Fitting a Helical Minibinder to a DUF2087 Domain

A protein surface that mixes hydrocarbon with charge poses two problems at once. A partner must cover the nonpolar patches closely, and it must compensate any polar group that it deprives of water. The DUF2087 domain-containing protein of a Dehalococcoidia bacterium offered such a surface, with aliphatic and aromatic side chains on its helices and acidic and basic groups around them.

Target sequence: MTTQPNRPEEHIEDPVAALHQRARQLDRLLDDRGRVVRWPKRHKHRQLILDYLIEHIEPRQVMTEREVGALLDSLHTFRDVPLLRRCLVDEGMLERKRDGSAYWRPHRA

Starting binder, 71 residues: MSEKERRRAEEELKMLHKRLFEELVKEAERKGLGPEEVRELAKEFARAIEQGASIAELIILLARLIRILKQ

The predicted pose of the binder on its target:
């Protein structure tokens, strides 16, 4: 049975405290070199991973599918680049040409 | 959202990471946890900020400090 943590009535909307909580949760999913070590069951934790991965791509950087694959391969240990790439595209965090020749972070005006 | 607003949002996010890092350094110092490691990590973080490091780089440095606090 999973017990909910008893957290103080500190403000969850405090942005520094919120960042601290997210950083602690992400740390459990990383090894000492910053590679993601597993793909968790909960959507909330999966989103932490995707948010972390996308920050390795510069906002104006354009990459080929091969370059994206090499980057993602370097950032995780469970050998499932297609899963991570698909999730980033499905969540709208990466956009791409149909032929895979170019991937980029969407610019939101 | 203009390019200026996007740039400001990015700087605010970096500032949040910086504030959290500084708070955790103080906590590690109060607890006497890894004082040499914490000092070197603080220097590394300060250089990263000055050199315009990405959010990903700051996250990795923050994670290392969090692990020190778990000792």
């Amino acid at each position: 049975m999973t017990t909910q943590p008893n957290r103080p009535e500190e403000h969850i909307e405090d942005p520094v405290a919120a960042l601290h909580q997210r950083a602690r949760q992400l740390d459990r999913l990383l090894d000492d070199r910053g590679r993601v070590v597993r793909w968790p069951k909960r959507h909330k934790h999966r989103q932490l991973i995707l948010d972390y991965l996308i920050e390795h791509i510069e906002p104006r950087q354009v990459m080929t599918e091969r370059e994206v694959g090499a980057l993602l391969d370097s950032l995780h240990t469970f050998r499932d680049v297609p899963l991570l790439r698909r999730c980033l595209v499905d969540e709208g965090m990466l956009e791409r040409k149909r032929d895979g020749s170019a991937y980029w972070r969407p610019h939101r005006a | 959202m203009s390019e200026k607003e996007r740039r400001r949002a990015e700087e605010e996010l970096k500032m949040l990471h910086k504030r959290l890092f500084e708070e955790l350094v103080k906590e590690a110092e109060r607890k006497g946890l890894g004082p040499e490691e914490v000092r070197e990590l603080a220097k590394e973080f300060a250089r990263a900020i000055e050199q315009g490091a990405s959010i990903a780089e700051l996250i990795i440095l923050l994670a290392r400090l969090i692990r020190i606090l778990k000792q």

All structures here were predicted, and every effect on binding was a computational judgment of the modelled interface, not a measurement. Each mutant was made from, and compared with, the best design so far, called the reference. Mutations always refer to the binder.

The first mutant was Glu3→Phe + Arg6→Lys + Leu20→Ile. In the starting design, Glu3 formed a salt bridge with target Arg60, Arg6 lay against target His107, and Leu20 rested on target Val16, Leu19 and His20. Predicted binding was far lower, and the start remained the reference. No reliable binding mode emerged. Losing the ion pair or moving the branch point of the leucine could each have contributed.

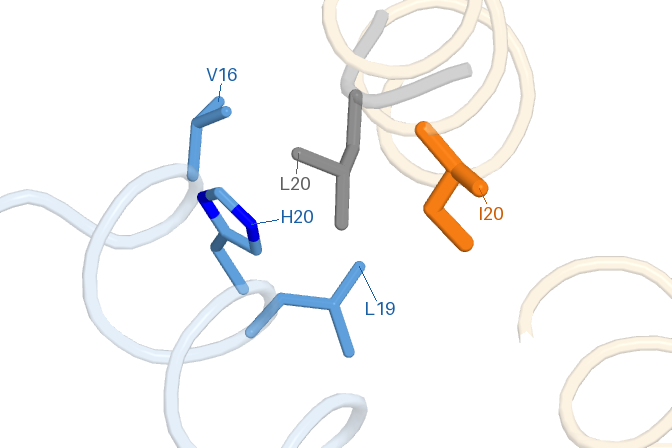
Leu20→Ile, overlaid on the reference pose beside target Val16, Leu19 and His20, with the old side chain gray, the new one orange and target residues blue. Dashes in these pictures mark polar contacts in a single prediction; the text counts only contacts that most of the models share.

Ala56→Asn + Ile60→His + Ile66→Trp altered the binder's third helix. Ala56 touched target Glu55 and His56, Ile60 met target Tyr52, and Ile66 covered target Ala23 and Arg24. The computed result was a severe setback. The complex could not be placed with confidence, perhaps because polar groups and a bulky indole suited these aliphatic positions poorly.

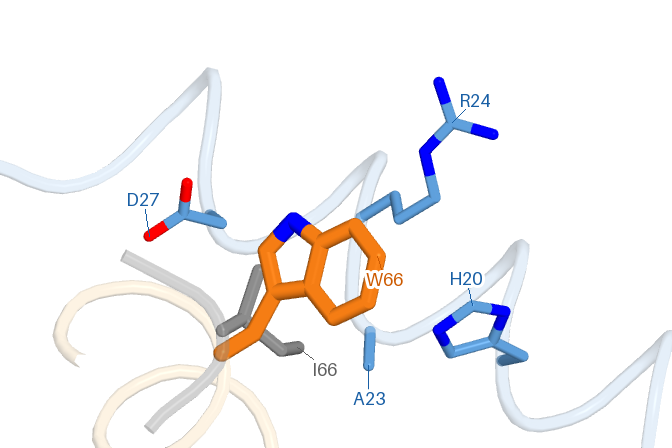
Ile66→Trp with target His20, Ala23, Arg24 and Asp27.

Next came Arg6→Met + Ala63→Lys + Arg67→Lys. Arg6 adjoined target His107, and Ala63 grazed target Asp27. Arg67 paired with target Asp27 and Asp32 and hydrogen-bonded to the backbone of target Asp27 and Leu30. Under these mutations, expected affinity went down sharply. With no dependable pose, the cause was uncertain, although lysine keeps the charge of arginine without its planar array of hydrogen-bond donors.

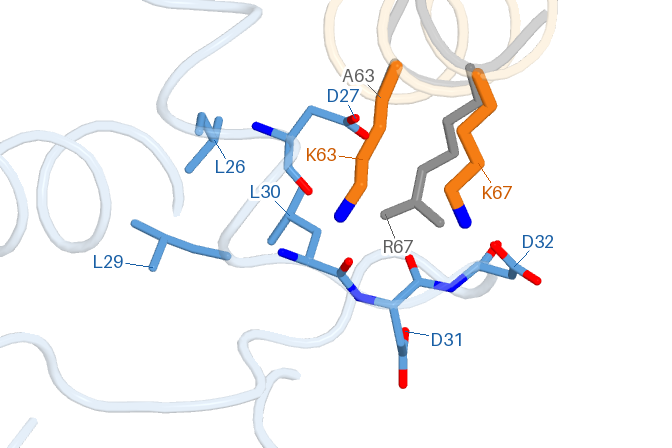
Arg67→Lys and Ala63→Lys, overlaid on the reference pose near target Leu26, Asp27, Leu30 and Asp32.

In Met1→Pro + Ile59→Leu + Ala63→Ile, the outgoing Met1 made a backbone hydrogen bond with target Ala109, Ile59 leaned on target Tyr52, and Ala63 hardly reached target Asp27. According to the model, binding moved upward, and this mutant became the reference. Pro1 lay along target His107, Arg108 and Ala109. Leu59 and Ile63 both reached target Leu26, with Ile63 also meeting Asp27, and binder Ile66 picked up target His20. Fuller burial of the target's Leu26 was a plausible source of the gain, though no single mutation could be credited.

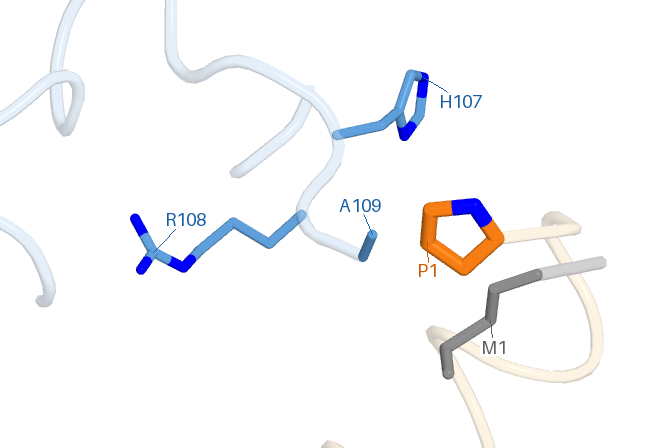
Met1→Pro with target His107, Arg108 and Ala109.

Glu10→Gln + Leu59→Ala + Ile63→Val changed a residue that skimmed target Pro59 and the two that now covered target Leu26. The prediction was that this combination disfavored complex formation, and it was not kept. The binder adopted a different pose, with Ala59 against target Arg22 and Ala23, Val63 against target Ala23, Leu26 and Asp27, and Gln10 making no lasting contact. The shorter side chains may have filled the original site too poorly to hold the helix there.

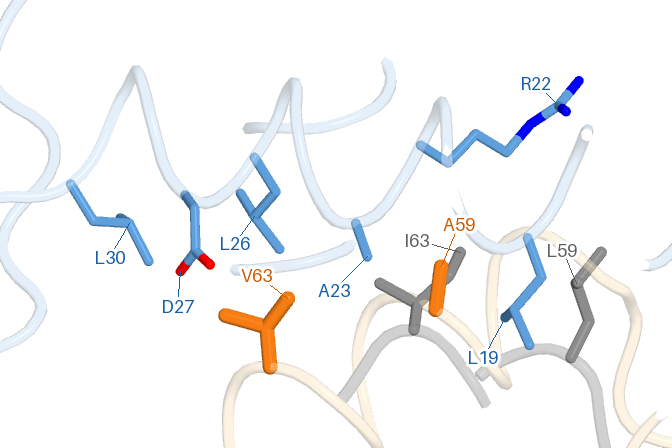
Ile63→Val and Leu59→Ala, with the previous binder overlaid on the new pose, near target Arg22, Ala23, Leu26 and Asp27.

The following mutant was Pro1→Met + Arg7→Lys + Glu37→Arg. Pro1 contacted the target's last three residues, Arg7 sat near the like charge of target Arg60, and Glu37 had no stable contact. For this set, modelled binding was lower. Met1 touched only target Arg108, while Lys7 and Arg37 engaged nothing consistently. The reduced terminal packing might account for the decline, but the other mutations were not tested separately.

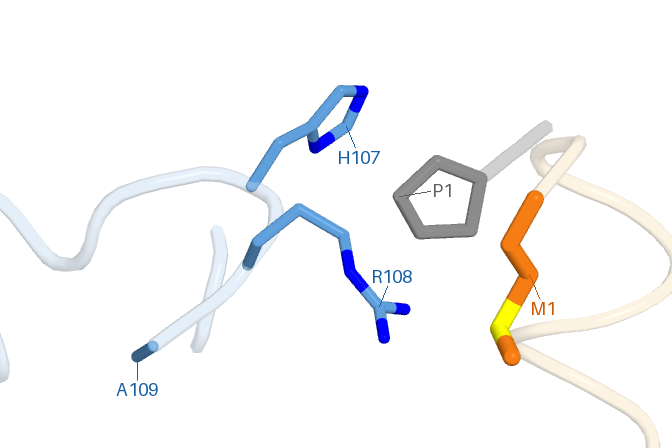
Pro1→Met with target His107, Arg108 and Ala109.

Ser54→Ala + Arg67→Lys + Lys70→Glu involved a marginal contact with target Glu55, the network around binder Arg67, and the salt bridge from Lys70 to target Asp27. In sum, the calculation indicated a setback. Ala54 remained marginal, and Lys67 kept both salt bridges but lost the backbone hydrogen bonds. Glu70 paired with target Arg24, yet brought its negative charge near target Asp27. Binder Leu16 and Ile66 also lost some packing. The new ion pair apparently did not repay these costs.

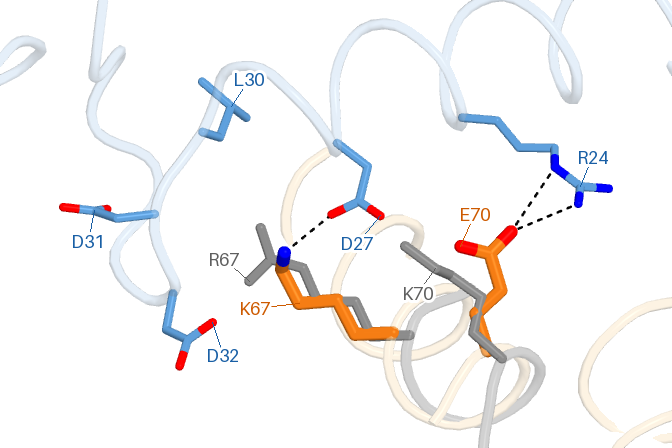
Arg67→Lys and Lys70→Glu with target Arg24, Asp27, Leu30 and Asp32.

Glu10→Phe + Leu20→Phe + Ser54→Lys replaced two peripheral residues, beside target Pro59 and Glu55, and the leucine seated on target Val16, Leu19 and His20. Predicted affinity fell steeply. No convincing complex was obtained. As with the earlier isoleucine, the result was consistent with binder position 20 requiring the shape of leucine, although neither replacement was made alone.

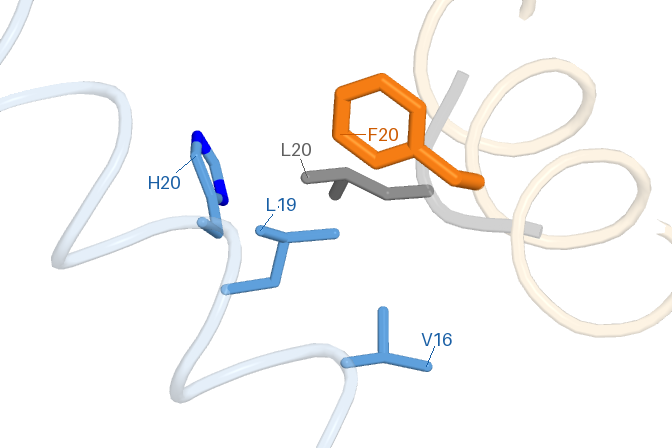
Leu20→Phe, overlaid on the reference pose beside target Val16, Leu19 and His20.

In Glu10→Ile + Ala28→Leu + Ile60→Val, Glu10 only brushed target Pro59, Ala28 had no regular partner on the target, and Ile60 bore on target Tyr52. Relative to the reference, computed binding moved far downward. The binder found no well-defined position, and the contacts offered no clear explanation.

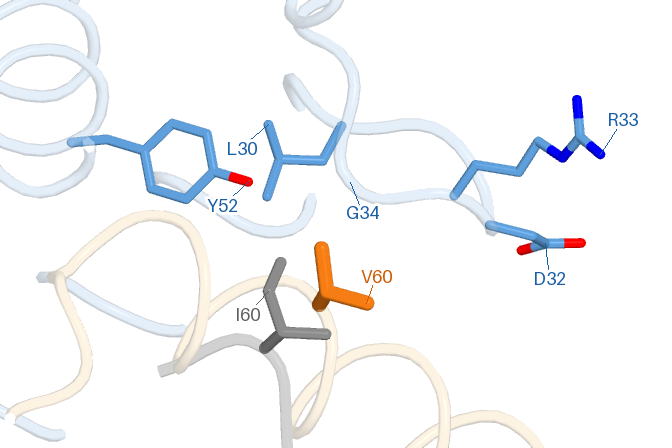
Ile60→Val, overlaid on the reference pose near target Leu30, Asp32, Gly34 and Tyr52.

Ile49→Met + Ala56→Pro + Ile60→Val combined a second-helix residue lacking steady target contact with the alanine on target Glu55 and His56 and the isoleucine on target Tyr52. These mutations were predicted to favor complex formation, and all three passed into the new reference. Pro56 added target Tyr52 to the alanine's contacts, Val60 settled on target Gly34, and Met49 remained uninvolved. Binder Leu59 gained target Tyr52, Ile63 gained target Ala23, and Arg64 hydrogen-bonded to the backbone of target Asp32. Binder Arg7 no longer approached target Arg60, while Ile55 and Ile66 gave up some packing.

Proline is well tolerated in the first turn of a helix, and here its ring may have helped seat the third helix against the target's tyrosine. Since Ile60→Val had also appeared in the preceding mutant, its value could not be judged apart from its companions.

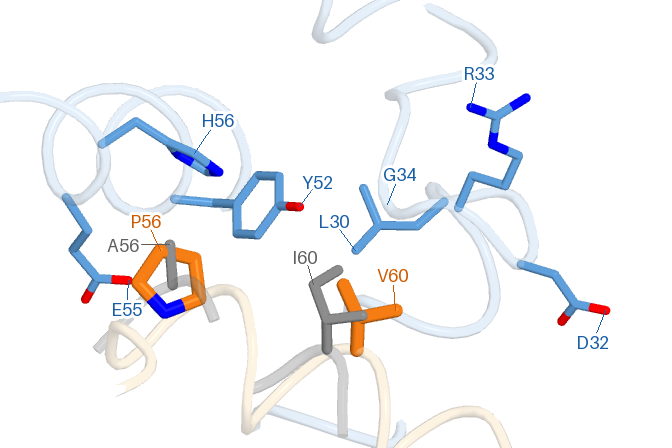
Ala56→Pro and Ile60→Val with target Gly34, Tyr52, Glu55 and His56.

Arg6→Ile + Met15→Glu + Ile55→Leu followed. Arg6 now stood near the positive charge of target Arg60, Met15 had no persistent contact, and Ile55 just reached target Glu55. For this mutant, expected binding was essentially steady, and the reference stood. Ile6 grazed target Pro59, Glu15 found no partner, and Leu55 stayed marginal. These positions seemed to contribute little, and removing the like-charge pair brought no evident net benefit.

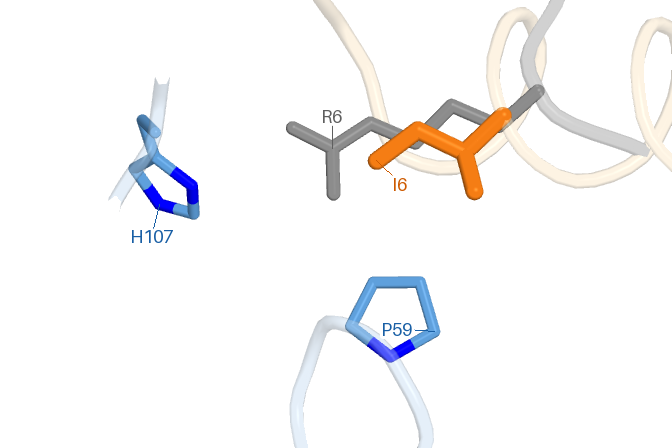
Arg6→Ile with target Pro59 and His107.

Pro56→Gln + Leu59→Gln + Arg67→His acted on the proline against target Tyr52, Glu55 and His56, the leucine against target Ala23, Leu26 and Tyr52, and the arginine bridging target Asp27 and Asp32. The modelled outcome was a major setback. No trustworthy pose remained. Amides would be costly to bury on a nonpolar patch, and the shorter, mostly neutral histidine would be a poor partner for two carboxylates.

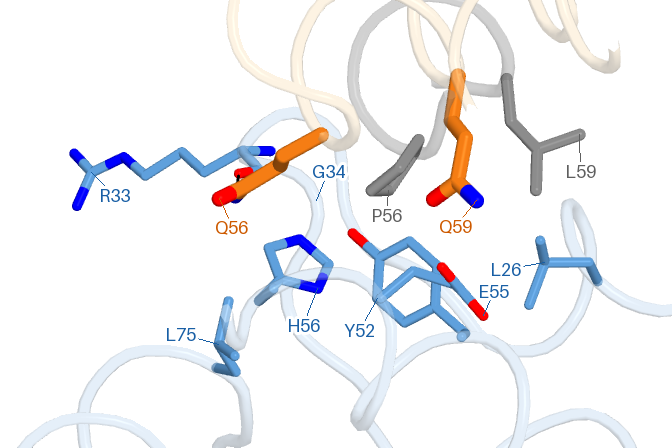
Pro56→Gln and Leu59→Gln with target Leu26, Tyr52, Glu55 and His56.

In Leu16→Ala + Arg64→Tyr + Lys70→Glu, Leu16 covered target Pro15, Val16 and Leu19, Arg64 bonded to the backbone of target Asp32, and Lys70 paired with target Asp27. Computed affinity went down greatly. Ala16 scarcely reached target Val16 and Leu19, Tyr64 made no stable contact, and Glu70 again paired with target Arg24 while lying near Asp27. Binder Pro56 lost target Tyr52, and Arg67 lost its bond to the backbone of target Asp27. Nonpolar and polar anchors appeared to have weakened together.

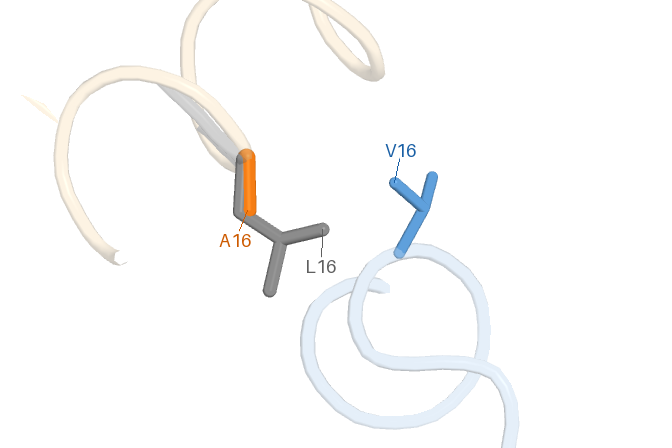
Leu16→Ala beside target Val16, with the previous binder overlaid on the new pose.

Leu24→Ser + Pro56→Gly + Leu59→Phe changed a light contact with target His20 and the two residues sharing target Tyr52. In the model, binding moved well below that of the reference. Ser24 disengaged and Gly56 barely met target Glu55, while Phe59 spread across target Leu19, Arg22, Ala23, Leu26 and Leu48. Some contacts formed elsewhere, but binder Glu3 lost its salt bridge, Arg64 its hydrogen bond, and Ile63 its packing on target Asp27. The larger ring may have shifted the helix, and glycine offered nothing to replace the proline's packing.

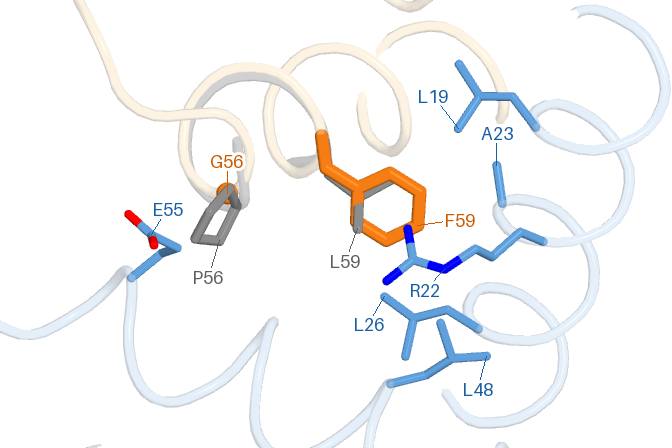
Leu59→Phe and Pro56→Gly, with the previous binder overlaid on the new pose, near target Leu19, Ala23, Leu26, Leu48 and Glu55.

Leu24→Ile + Val60→Met + Arg64→Leu replaced residues that respectively skimmed target His20, rested on target Gly34 and bonded to the backbone of target Asp32. They were predicted to disfavor complex formation strongly. The pose was unresolved, but methionine may have been too long for the space beside the glycine, and a leucine side chain cannot donate a hydrogen bond.

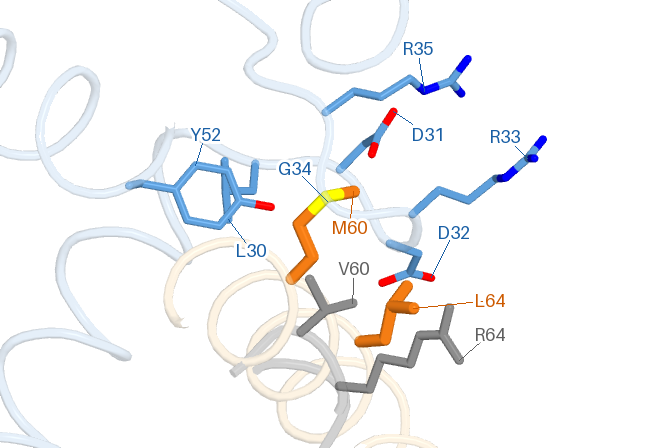
Val60→Met and Arg64→Leu, overlaid on the reference pose near target Asp32, Arg33, Gly34 and Tyr52.

Leu16→Ile + Arg47→Glu + Ile55→Leu involved the leucine on target Pro15, Val16 and Leu19, an arginine without steady target contact, and the isoleucine at the edge of target Glu55. Predicted binding was about the same, leaving the reference in place. Ile16 kept all three contacts, and neither Glu47 nor Leu55 engaged the target consistently. Taken with the alanine mutant, this suggested that nonpolar bulk mattered more than branching at binder position 16.

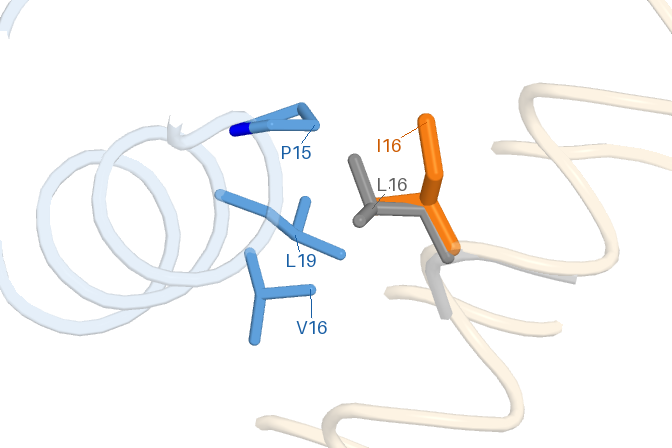
Leu16→Ile with target Pro15, Val16 and Leu19.

The best design overall therefore carried Met1→Pro + Ile49→Met + Ala56→Pro + Ile59→Leu + Ile60→Val + Ala63→Ile. Its interface was confidently modelled, and its predicted binding was far better than that of the start.

Final sequence: PSEKERRRAEEELKMLHKRLFEELVKEAERKGLGPEEVRELAKEFARAMEQGASIPELLVLLIRLIRILKQ

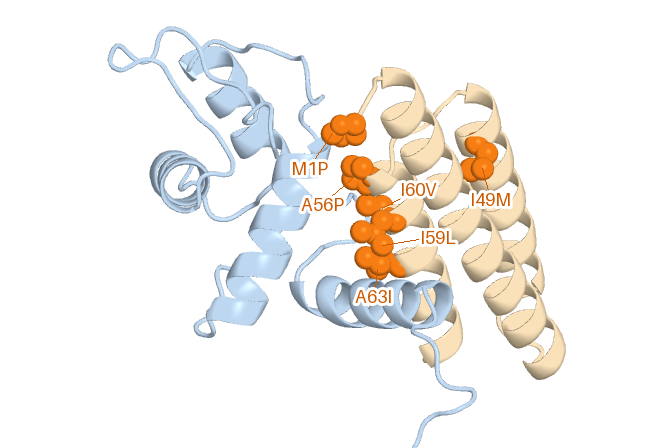
The final complex, with the target pale blue, the binder pale orange and the side chains that differ from the start shown as orange spheres.

Because mutations were always made in groups, the preferences of this target remained inferences. The predictions favored a continuous nonpolar face of medium-sized side chains. On the binder's first helix, this meant leucine or isoleucine at 16 and leucine at 20, covering the target's patch around Val16 and Leu19. On the third, it meant Pro56 against target Tyr52, Glu55 and His56, a compact Val60 at target Gly34, Leu59 and Ile63 over target Ala23 and Leu26, and Ile66 on target Ala23.

At the target's acidic edge, the predictions favored positive hydrogen-bond donors: binder Arg67 for both Asp27 and Asp32 and the nearby backbone, Arg64 for the backbone of Asp32, and Lys70 for Asp27. Binder Glu3 supplied the opposite charge for target Arg60, while binder positions 6, 15, 47 and 55 appeared tolerant. The models argued against polar groups or large aromatic rings in the nonpolar face, against trimming its side chains to alanine or glycine, against replacing Arg67 even with lysine, and against a carboxylate beside the target's Asp27.